A binder for this site on CheW, a chemotaxis coupling protein from Spirochaetota, faced a mixed chemical problem. Exposed strands carried valines and leucines side by side with glutamates and an arginine, so any partner had to cover nonpolar patches while accommodating charges of both signs.

Target sequence: MGHNNQYLTFRLEDEQYAVSVYSVREVLEYAPITRLPQTAAYLKGVINLRGVGIPVIDLRTKFGMPEVPVTKDTSIIVLDITGREGLLIIGALADSVQEVIELEARDIEPAPRFGNNLAVEYIQGIGKKDGKFIIILNMDKILSTDDVIDISHLDTQGTQIPISESTT

Starting nanobody sequence: EVQLVESGGGVVQPGGSLRLSCAASGSVSITFISAWYRQAPGKQRELVALIRINGKSESADSVKGRFTISRVNAKDTVYLQMNSLRPEDTALYYCYMKALSKSSLRRYWGQGTLVTVSS

Residues were numbered sequentially along each chain, without an antibody numbering scheme. All structures and all effects on binding described here came from computation, and none was measured.

In the starting model, the binder's CDR1 laid Ile30, Phe32 and Ile33 across the target's strands. CDR2 covered the target's Val21, Tyr22, Val24 and Arg25, while CDR3 ran along its Glu26 to Glu29. Each mutant carried one swap and was compared with the parent sequence, meaning the best design up to that point.

## Mutant 1: N54M

N54M, in CDR2, was predicted to destabilize the complex. The binder's Asn54 had rested against the helical target residues Val21 and Tyr22 and hydrogen-bonded to the Tyr22 backbone. With methionine, the binder could not be placed reliably. A thioether cannot donate a hydrogen bond as an amide does, which probably mattered here. The starting sequence remained the parent.

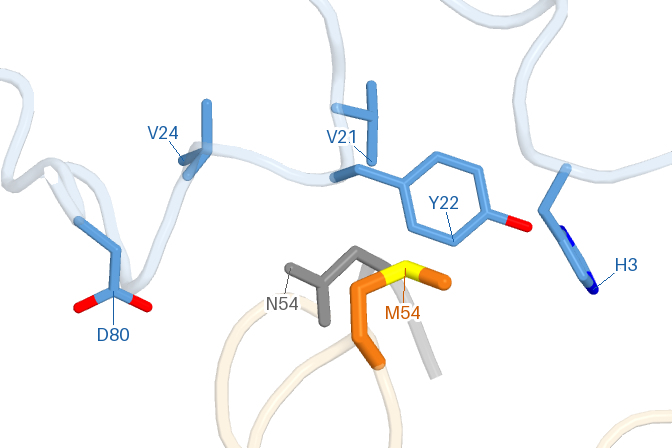
N54M near target Val21, Tyr22 and Val24, with the old side chain in gray, the new one in orange and target residues in blue. The close-ups each come from a single predicted structure, whose polar contacts are dashed; the discussion ignores those that don't recur across predictions.

## Mutant 2: K98R

With K98R, in CDR3, predicted affinity rose sharply. The binder's Lys98 had formed a salt bridge with target Glu26 and a hydrogen bond to the Val27 backbone. Arg98 instead lay against target Leu28 and Thr167, and the binder's Tyr37 and Trp109 gained contact with the terminal Thr168. The broad, flat guanidinium group may have covered this surface better while preserving the positive charge. K98R was carried forward.

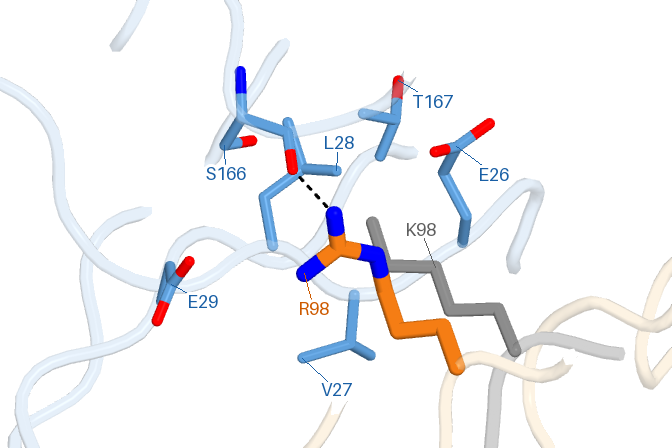
K98R beside target Glu26, Val27, Leu28, Glu29 and Thr167.

## Mutant 3: R107Y

R107Y, also in CDR3, was strongly disfavored by the calculation. The binder's Arg107 had paired with target Glu29, which the neutral tyrosine only grazed. The binder shifted, and its Tyr37 and Trp109 came away from target Thr168. The salt bridge seemed to have helped hold the binder in register, so arginine stayed.

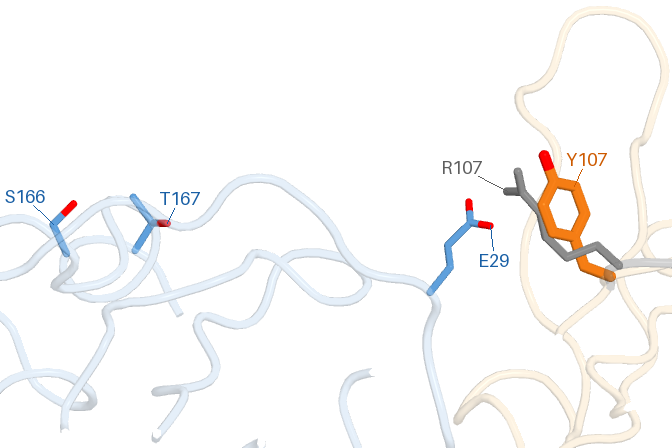
R107Y with target Glu29, Ser166 and Thr167.

## Mutant 4: I33R

The CDR1 swap I33R lowered predicted affinity. The binder's Ile33 had leaned on target Glu26. Arg33 formed a salt bridge with that glutamate and a hydrogen bond to the Thr168 backbone, but it also approached the target's Arg50. At Thr168, binder Tyr96 gained a hydrogen bond while Tyr37 lost contact. Repulsion from Arg50, along with the cost of desolvating a charge, plausibly outweighed the new bonds. The swap was dropped.

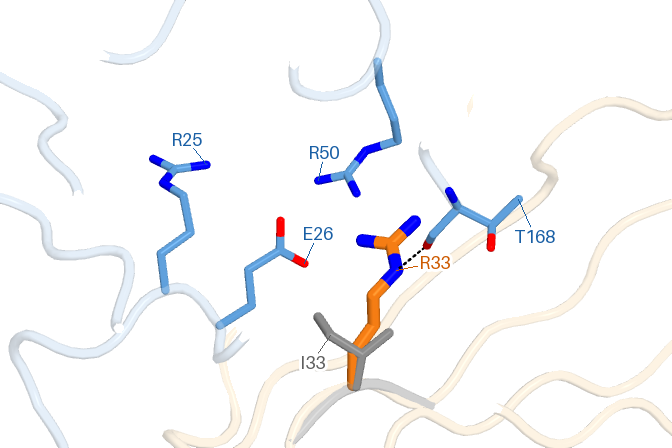
I33R among target Arg25, Glu26, Arg50 and Thr168.

## Mutant 5: F32A

F32A was predicted to be severely damaging. The binder's Phe32, in CDR1, had covered target Leu8 and Val27, and the alanine mutant yielded no trustworthy binding arrangement. A methyl group presumably left most of this hydrophobic patch uncovered. Phenylalanine was retained.

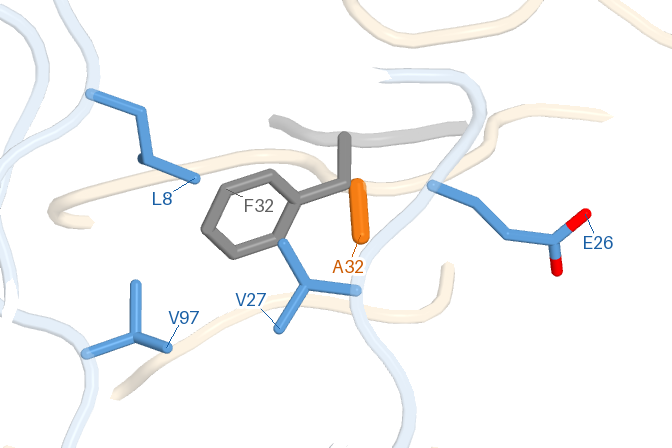
F32A facing target Leu8, Val27 and Val97.

## Mutant 6: N54I

Predicted affinity fell steeply with N54I. In the parent sequence, the binder's Asn54 touched target Val21 and Tyr22 and hydrogen-bonded to the backbone of Tyr22 and Val24. Isoleucine, like methionine, left the binding geometry uncertain. Both results suggested that the target's backbone needed a polar partner here, despite the nonpolar side chains around it. Asn54 stayed.

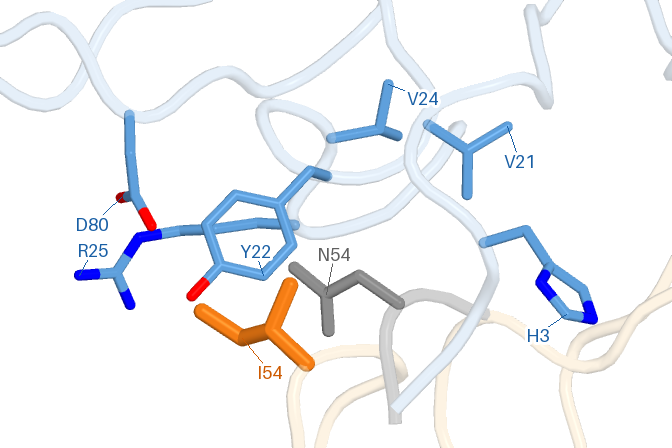
N54I next to target Val21, Tyr22, Val24 and Arg25.

## Mutant 7: S103Y

The calculation disfavored S103Y, in CDR3. The binder's Ser103 had only brushed target Asp73, and tyrosine made similarly marginal contact with Asp73 and Gln98. The large ring found no real surface to cover, though the contacts did not explain why it did worse. The parent sequence was unchanged.

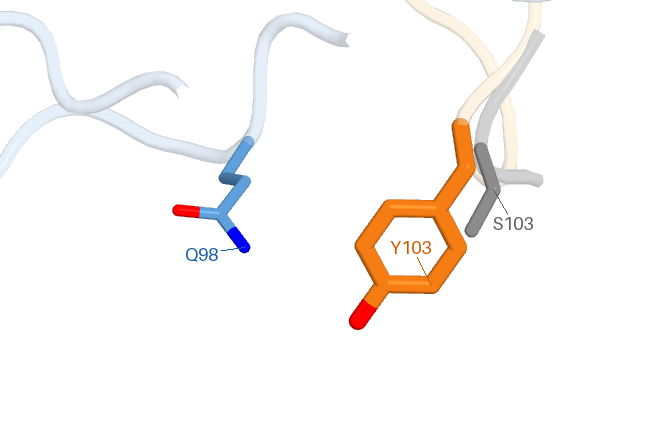
S103Y with target Gln98.

## Mutant 8: G55L

G55L was predicted to destabilize the complex greatly. The binder's Gly55, in CDR2, had skimmed target His3, whereas leucine found no lasting partner. The binder's Tyr37 and Trp109 also lost target Thr168. Glycine allows backbone angles that are costly for other residues, so the swap may have strained the turn carrying Asn54. Glycine was kept.

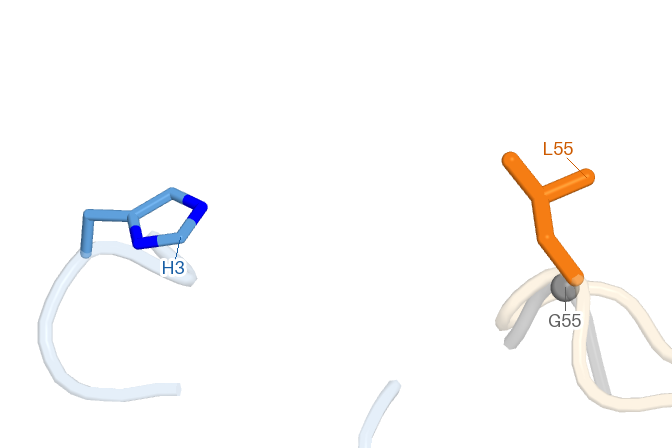
G55L near target His3.

## Mutant 9: I53P

I53P, in the same loop, brought a large decrease in predicted affinity. The binder's Ile53 had nestled against target Val21 and Val24, and with proline no dependable placement emerged. Proline has a shorter reach, restricts the backbone and lacks an amide hydrogen, any of which could have spoiled the fit of CDR2. The swap was discarded.

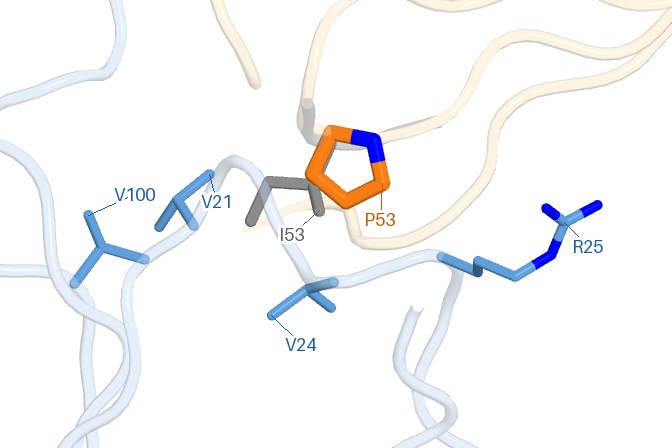
I53P, overlaid on the parent's pose, with target Val21, Val24, Arg25 and Val100.

## Mutant 10: I33L

I33L was predicted to be advantageous. The binder's Leu33 rested on target Glu26 as isoleucine had, and binder Tyr96 gained a hydrogen bond to target Thr168. That bond had also appeared with I33R, so it was unlikely to be the whole explanation. Leucine may have fitted the glutamate's aliphatic stem better, without bringing a charge near target Arg50. The parent sequence now carried I33L/K98R.

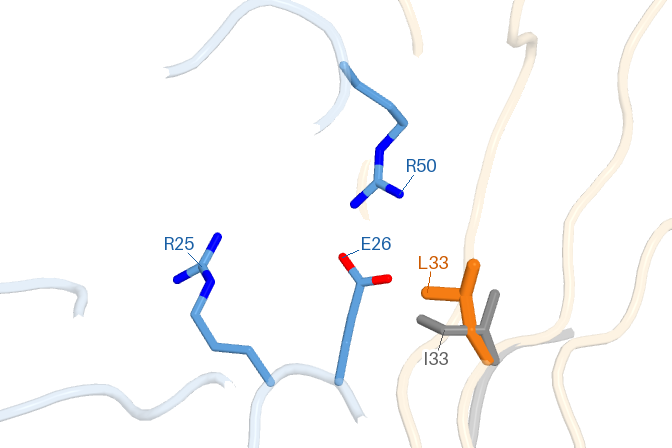
I33L beside target Arg25, Glu26 and Arg50.

## Mutant 11: V28T

V28T left predicted affinity essentially unchanged. Neither valine nor threonine at this binder CDR1 position engaged the target consistently. Exchanging a methyl for a hydroxyl preserved the shape and apparently mattered little away from the interface. The swap was not adopted.

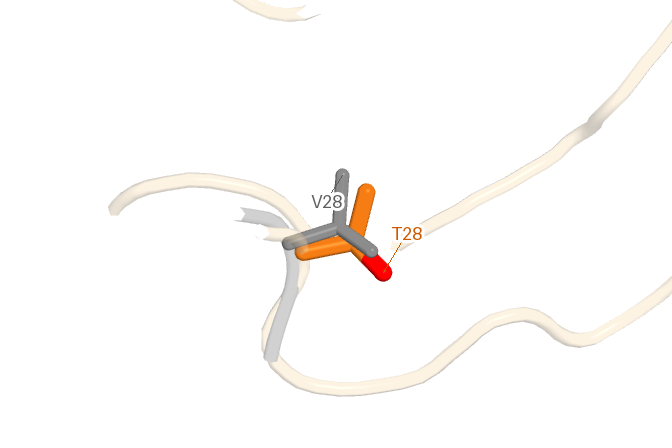
V28T, with no target residue close enough to be drawn.

## Mutant 12: K102S

K102S, in CDR3, was predicted to be tolerated, with no clear gain or loss. Neither the binder's lysine nor its replacement had a persistent target partner. The hydrogen bond from binder Tyr96 to target Thr168 disappeared, which suggested that this bond alone was worth little. The parent sequence kept Lys102.

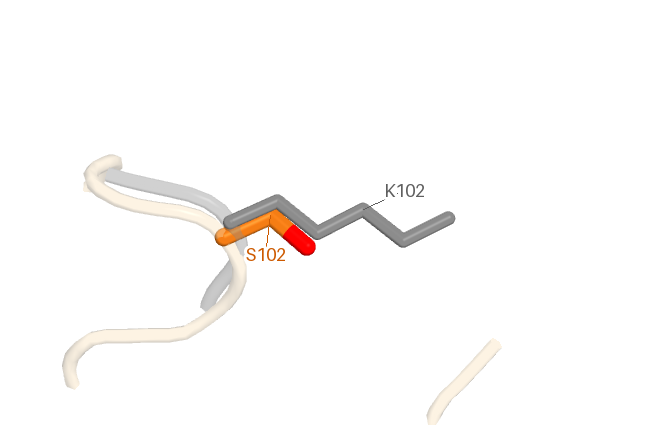
K102S, with no target residue within drawing range.

## Mutant 13: F32L

Predicted affinity decreased with F32L. The binder's Phe32 had spanned target Leu8, Val27 and Val97, but leucine reached only Val27, and the binder moved. Its Leu100 picked up target Val97 and Glu99, and its Arg98 bonded to the Val27 backbone. Meanwhile, binder Ile30 lost target Glu99, Ile53 lost Val24, and Tyr96 lost its bond to Thr168. Together with F32A, this implied that the patch needed the breadth of the ring, which was retained.

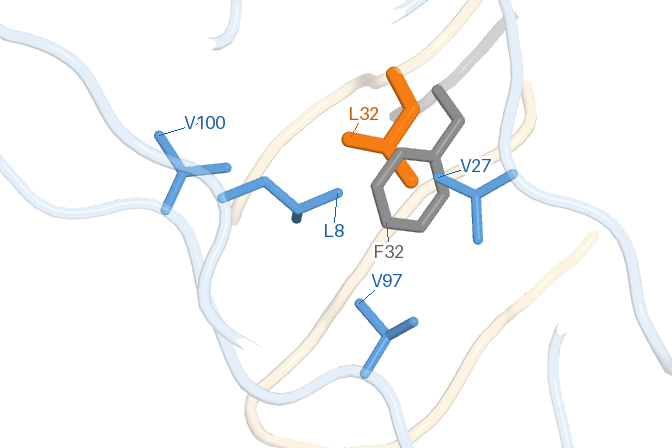
F32L against target Leu8, Val27, Val97 and Val100.

## Mutant 14: I30N

I30N, in CDR1, was disfavored by the calculation. The binder's Ile30 had lain across target Glu99 and Val100. Asparagine still touched Val100 and hydrogen-bonded to its backbone, but no longer covered Glu99. The bond probably did little more than replace one to water, while nonpolar contact was lost. Isoleucine stayed.

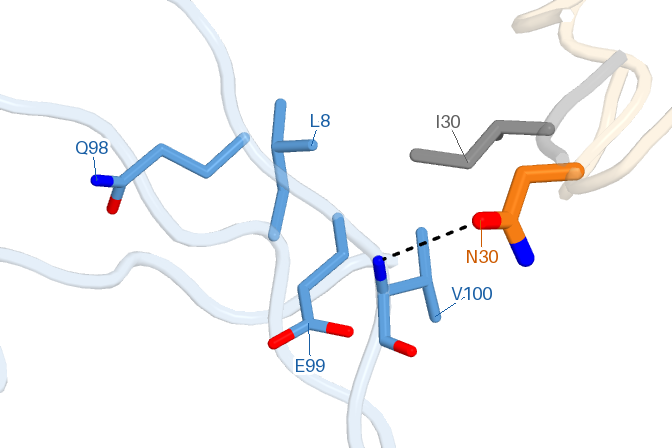
I30N alongside target Gln98, Glu99 and Val100.

## Mutant 15: S103Y

S103Y, this time on the parent containing Leu33, again lowered predicted affinity. Serine and tyrosine at this binder position both made only glancing contact with target Asp73. Binder Tyr96 lost its hydrogen bond to target Thr168, but the same loss had been harmless with K102S, so the cause remained unclear. Serine was kept.

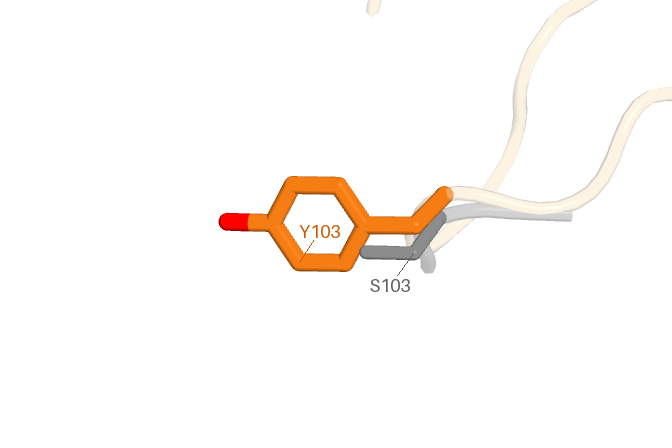
S103Y in the Leu33 background, with no target residue near enough to be shown.

## Mutant 16: L105K

L105K, in CDR3, was predicted to be highly damaging. The binder's Leu105 had stretched along target Val27, Leu28 and Glu29, and the lysine mutant could not be positioned with confidence. Although Glu29 offered an opposite charge, the spot was largely nonpolar, and burying an ammonium group there was likely expensive. The swap was rejected.

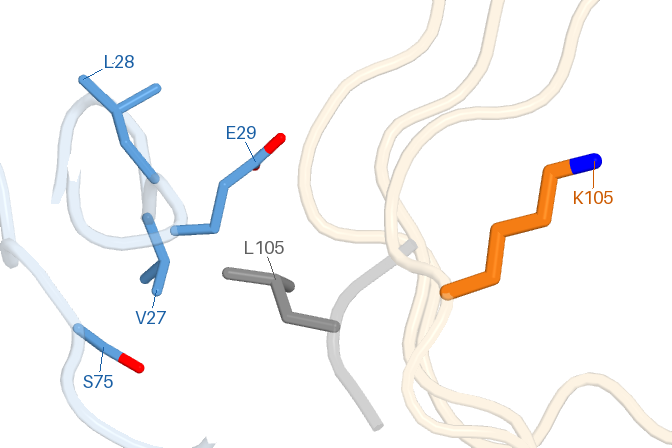
L105K, superimposed on the parent's pose, with target Val27, Leu28, Glu29 and Ser75.

## Mutant 17: Y96N

Y96N was predicted to destabilize the complex. The binder's Tyr96, at the base of CDR3, had both touched and hydrogen-bonded to target Thr168, while the shorter asparagine made no sustained contact. Binder Arg98 gained a salt bridge with target Glu26, but Arg107 lost its own with Glu29. The ring may have supported the arrangement of CDR3 as well as reaching the target's tail. Tyrosine remained.

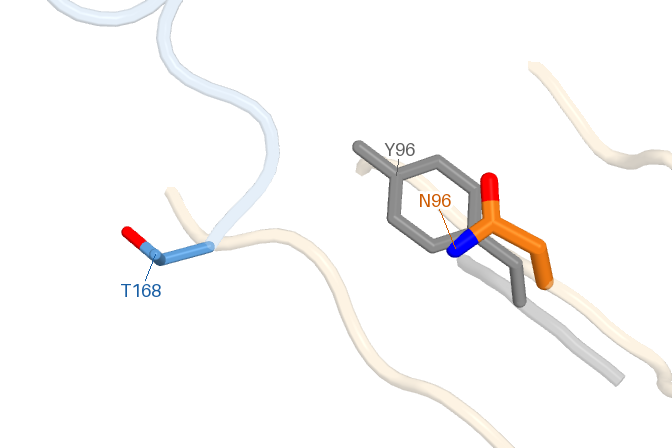
Y96N with target Thr168.

## Mutant 18: I53F

With I53F, predicted affinity fell. The binder's Phe53 kept isoleucine's contacts with target Val21 and Val24, reached Val100 and formed a backbone-to-backbone hydrogen bond with Arg25. Binder Leu50 met target Arg50, and binder Arg98 paired with Glu26 but also neared the like-charged Arg50. However, the binder's Asn54 lost its contact with target Tyr22 and its backbone bonds to Tyr22 and Val24. Like proline, the bulky ring seemed to disturb the seating of CDR2, and it was not kept.

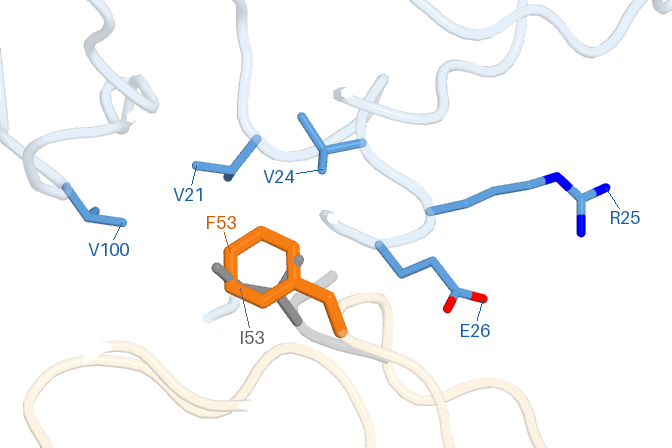
I53F among target Val21, Val24, Arg25, Glu26 and Val100.

## What the predictions favored

The best design was I33L/K98R. Its predicted affinity was far above that of the starting nanobody, although the modelled interface was only moderately confident.

Final sequence: EVQLVESGGGVVQPGGSLRLSCAASGSVSITFLSAWYRQAPGKQRELVALIRINGKSESADSVKGRFTISRVNAKDTVYLQMNSLRPEDTALYYCYMRALSKSSLRRYWGQGTLVTVSS

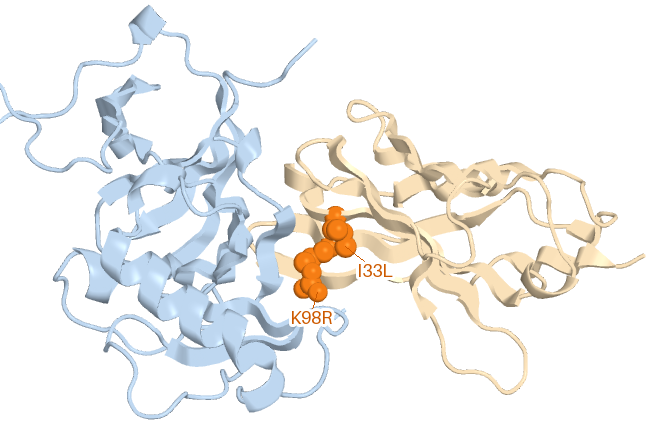
The final complex, with the target in pale blue, the binder in pale orange and the swapped Leu33 and Arg98 side chains as orange spheres.

The predictions favored well-fitted nonpolar side chains over the target's strands. These were the binder's Phe32 on target Leu8, Val27 and Val97, Ile30 on Glu99 and Val100, Leu33 on Glu26, and Leu105 along Val27 to Glu29. In CDR2, they favored the binder's Ile53 against target Val21 and Val24, Asn54 bonding to the backbone of Tyr22 and Val24, and glycine at 55.

Positive charge was favored near target Glu29, which paired with the binder's Arg98 and Arg107 in the final model, where Arg98 also covered Leu28. Binder Tyr96 was preferred to asparagine, though contacts with the target's possibly mobile tail came and went and deserved less trust. Salt bridges from binder Arg52 to target Glu26 and from binder Glu58 to target Arg25 were present but untested, and binder positions 28 and 102 tolerated the swaps tried.

The calculations argued against shrinking the binder's Phe32, making Asn54 nonpolar, removing the charge at 107, or putting proline or an aromatic ring at 53. They also disfavored added bulk at 55 or 103, and polar or charged groups at 30, 33 or 105, even where a new hydrogen bond or salt bridge was within reach.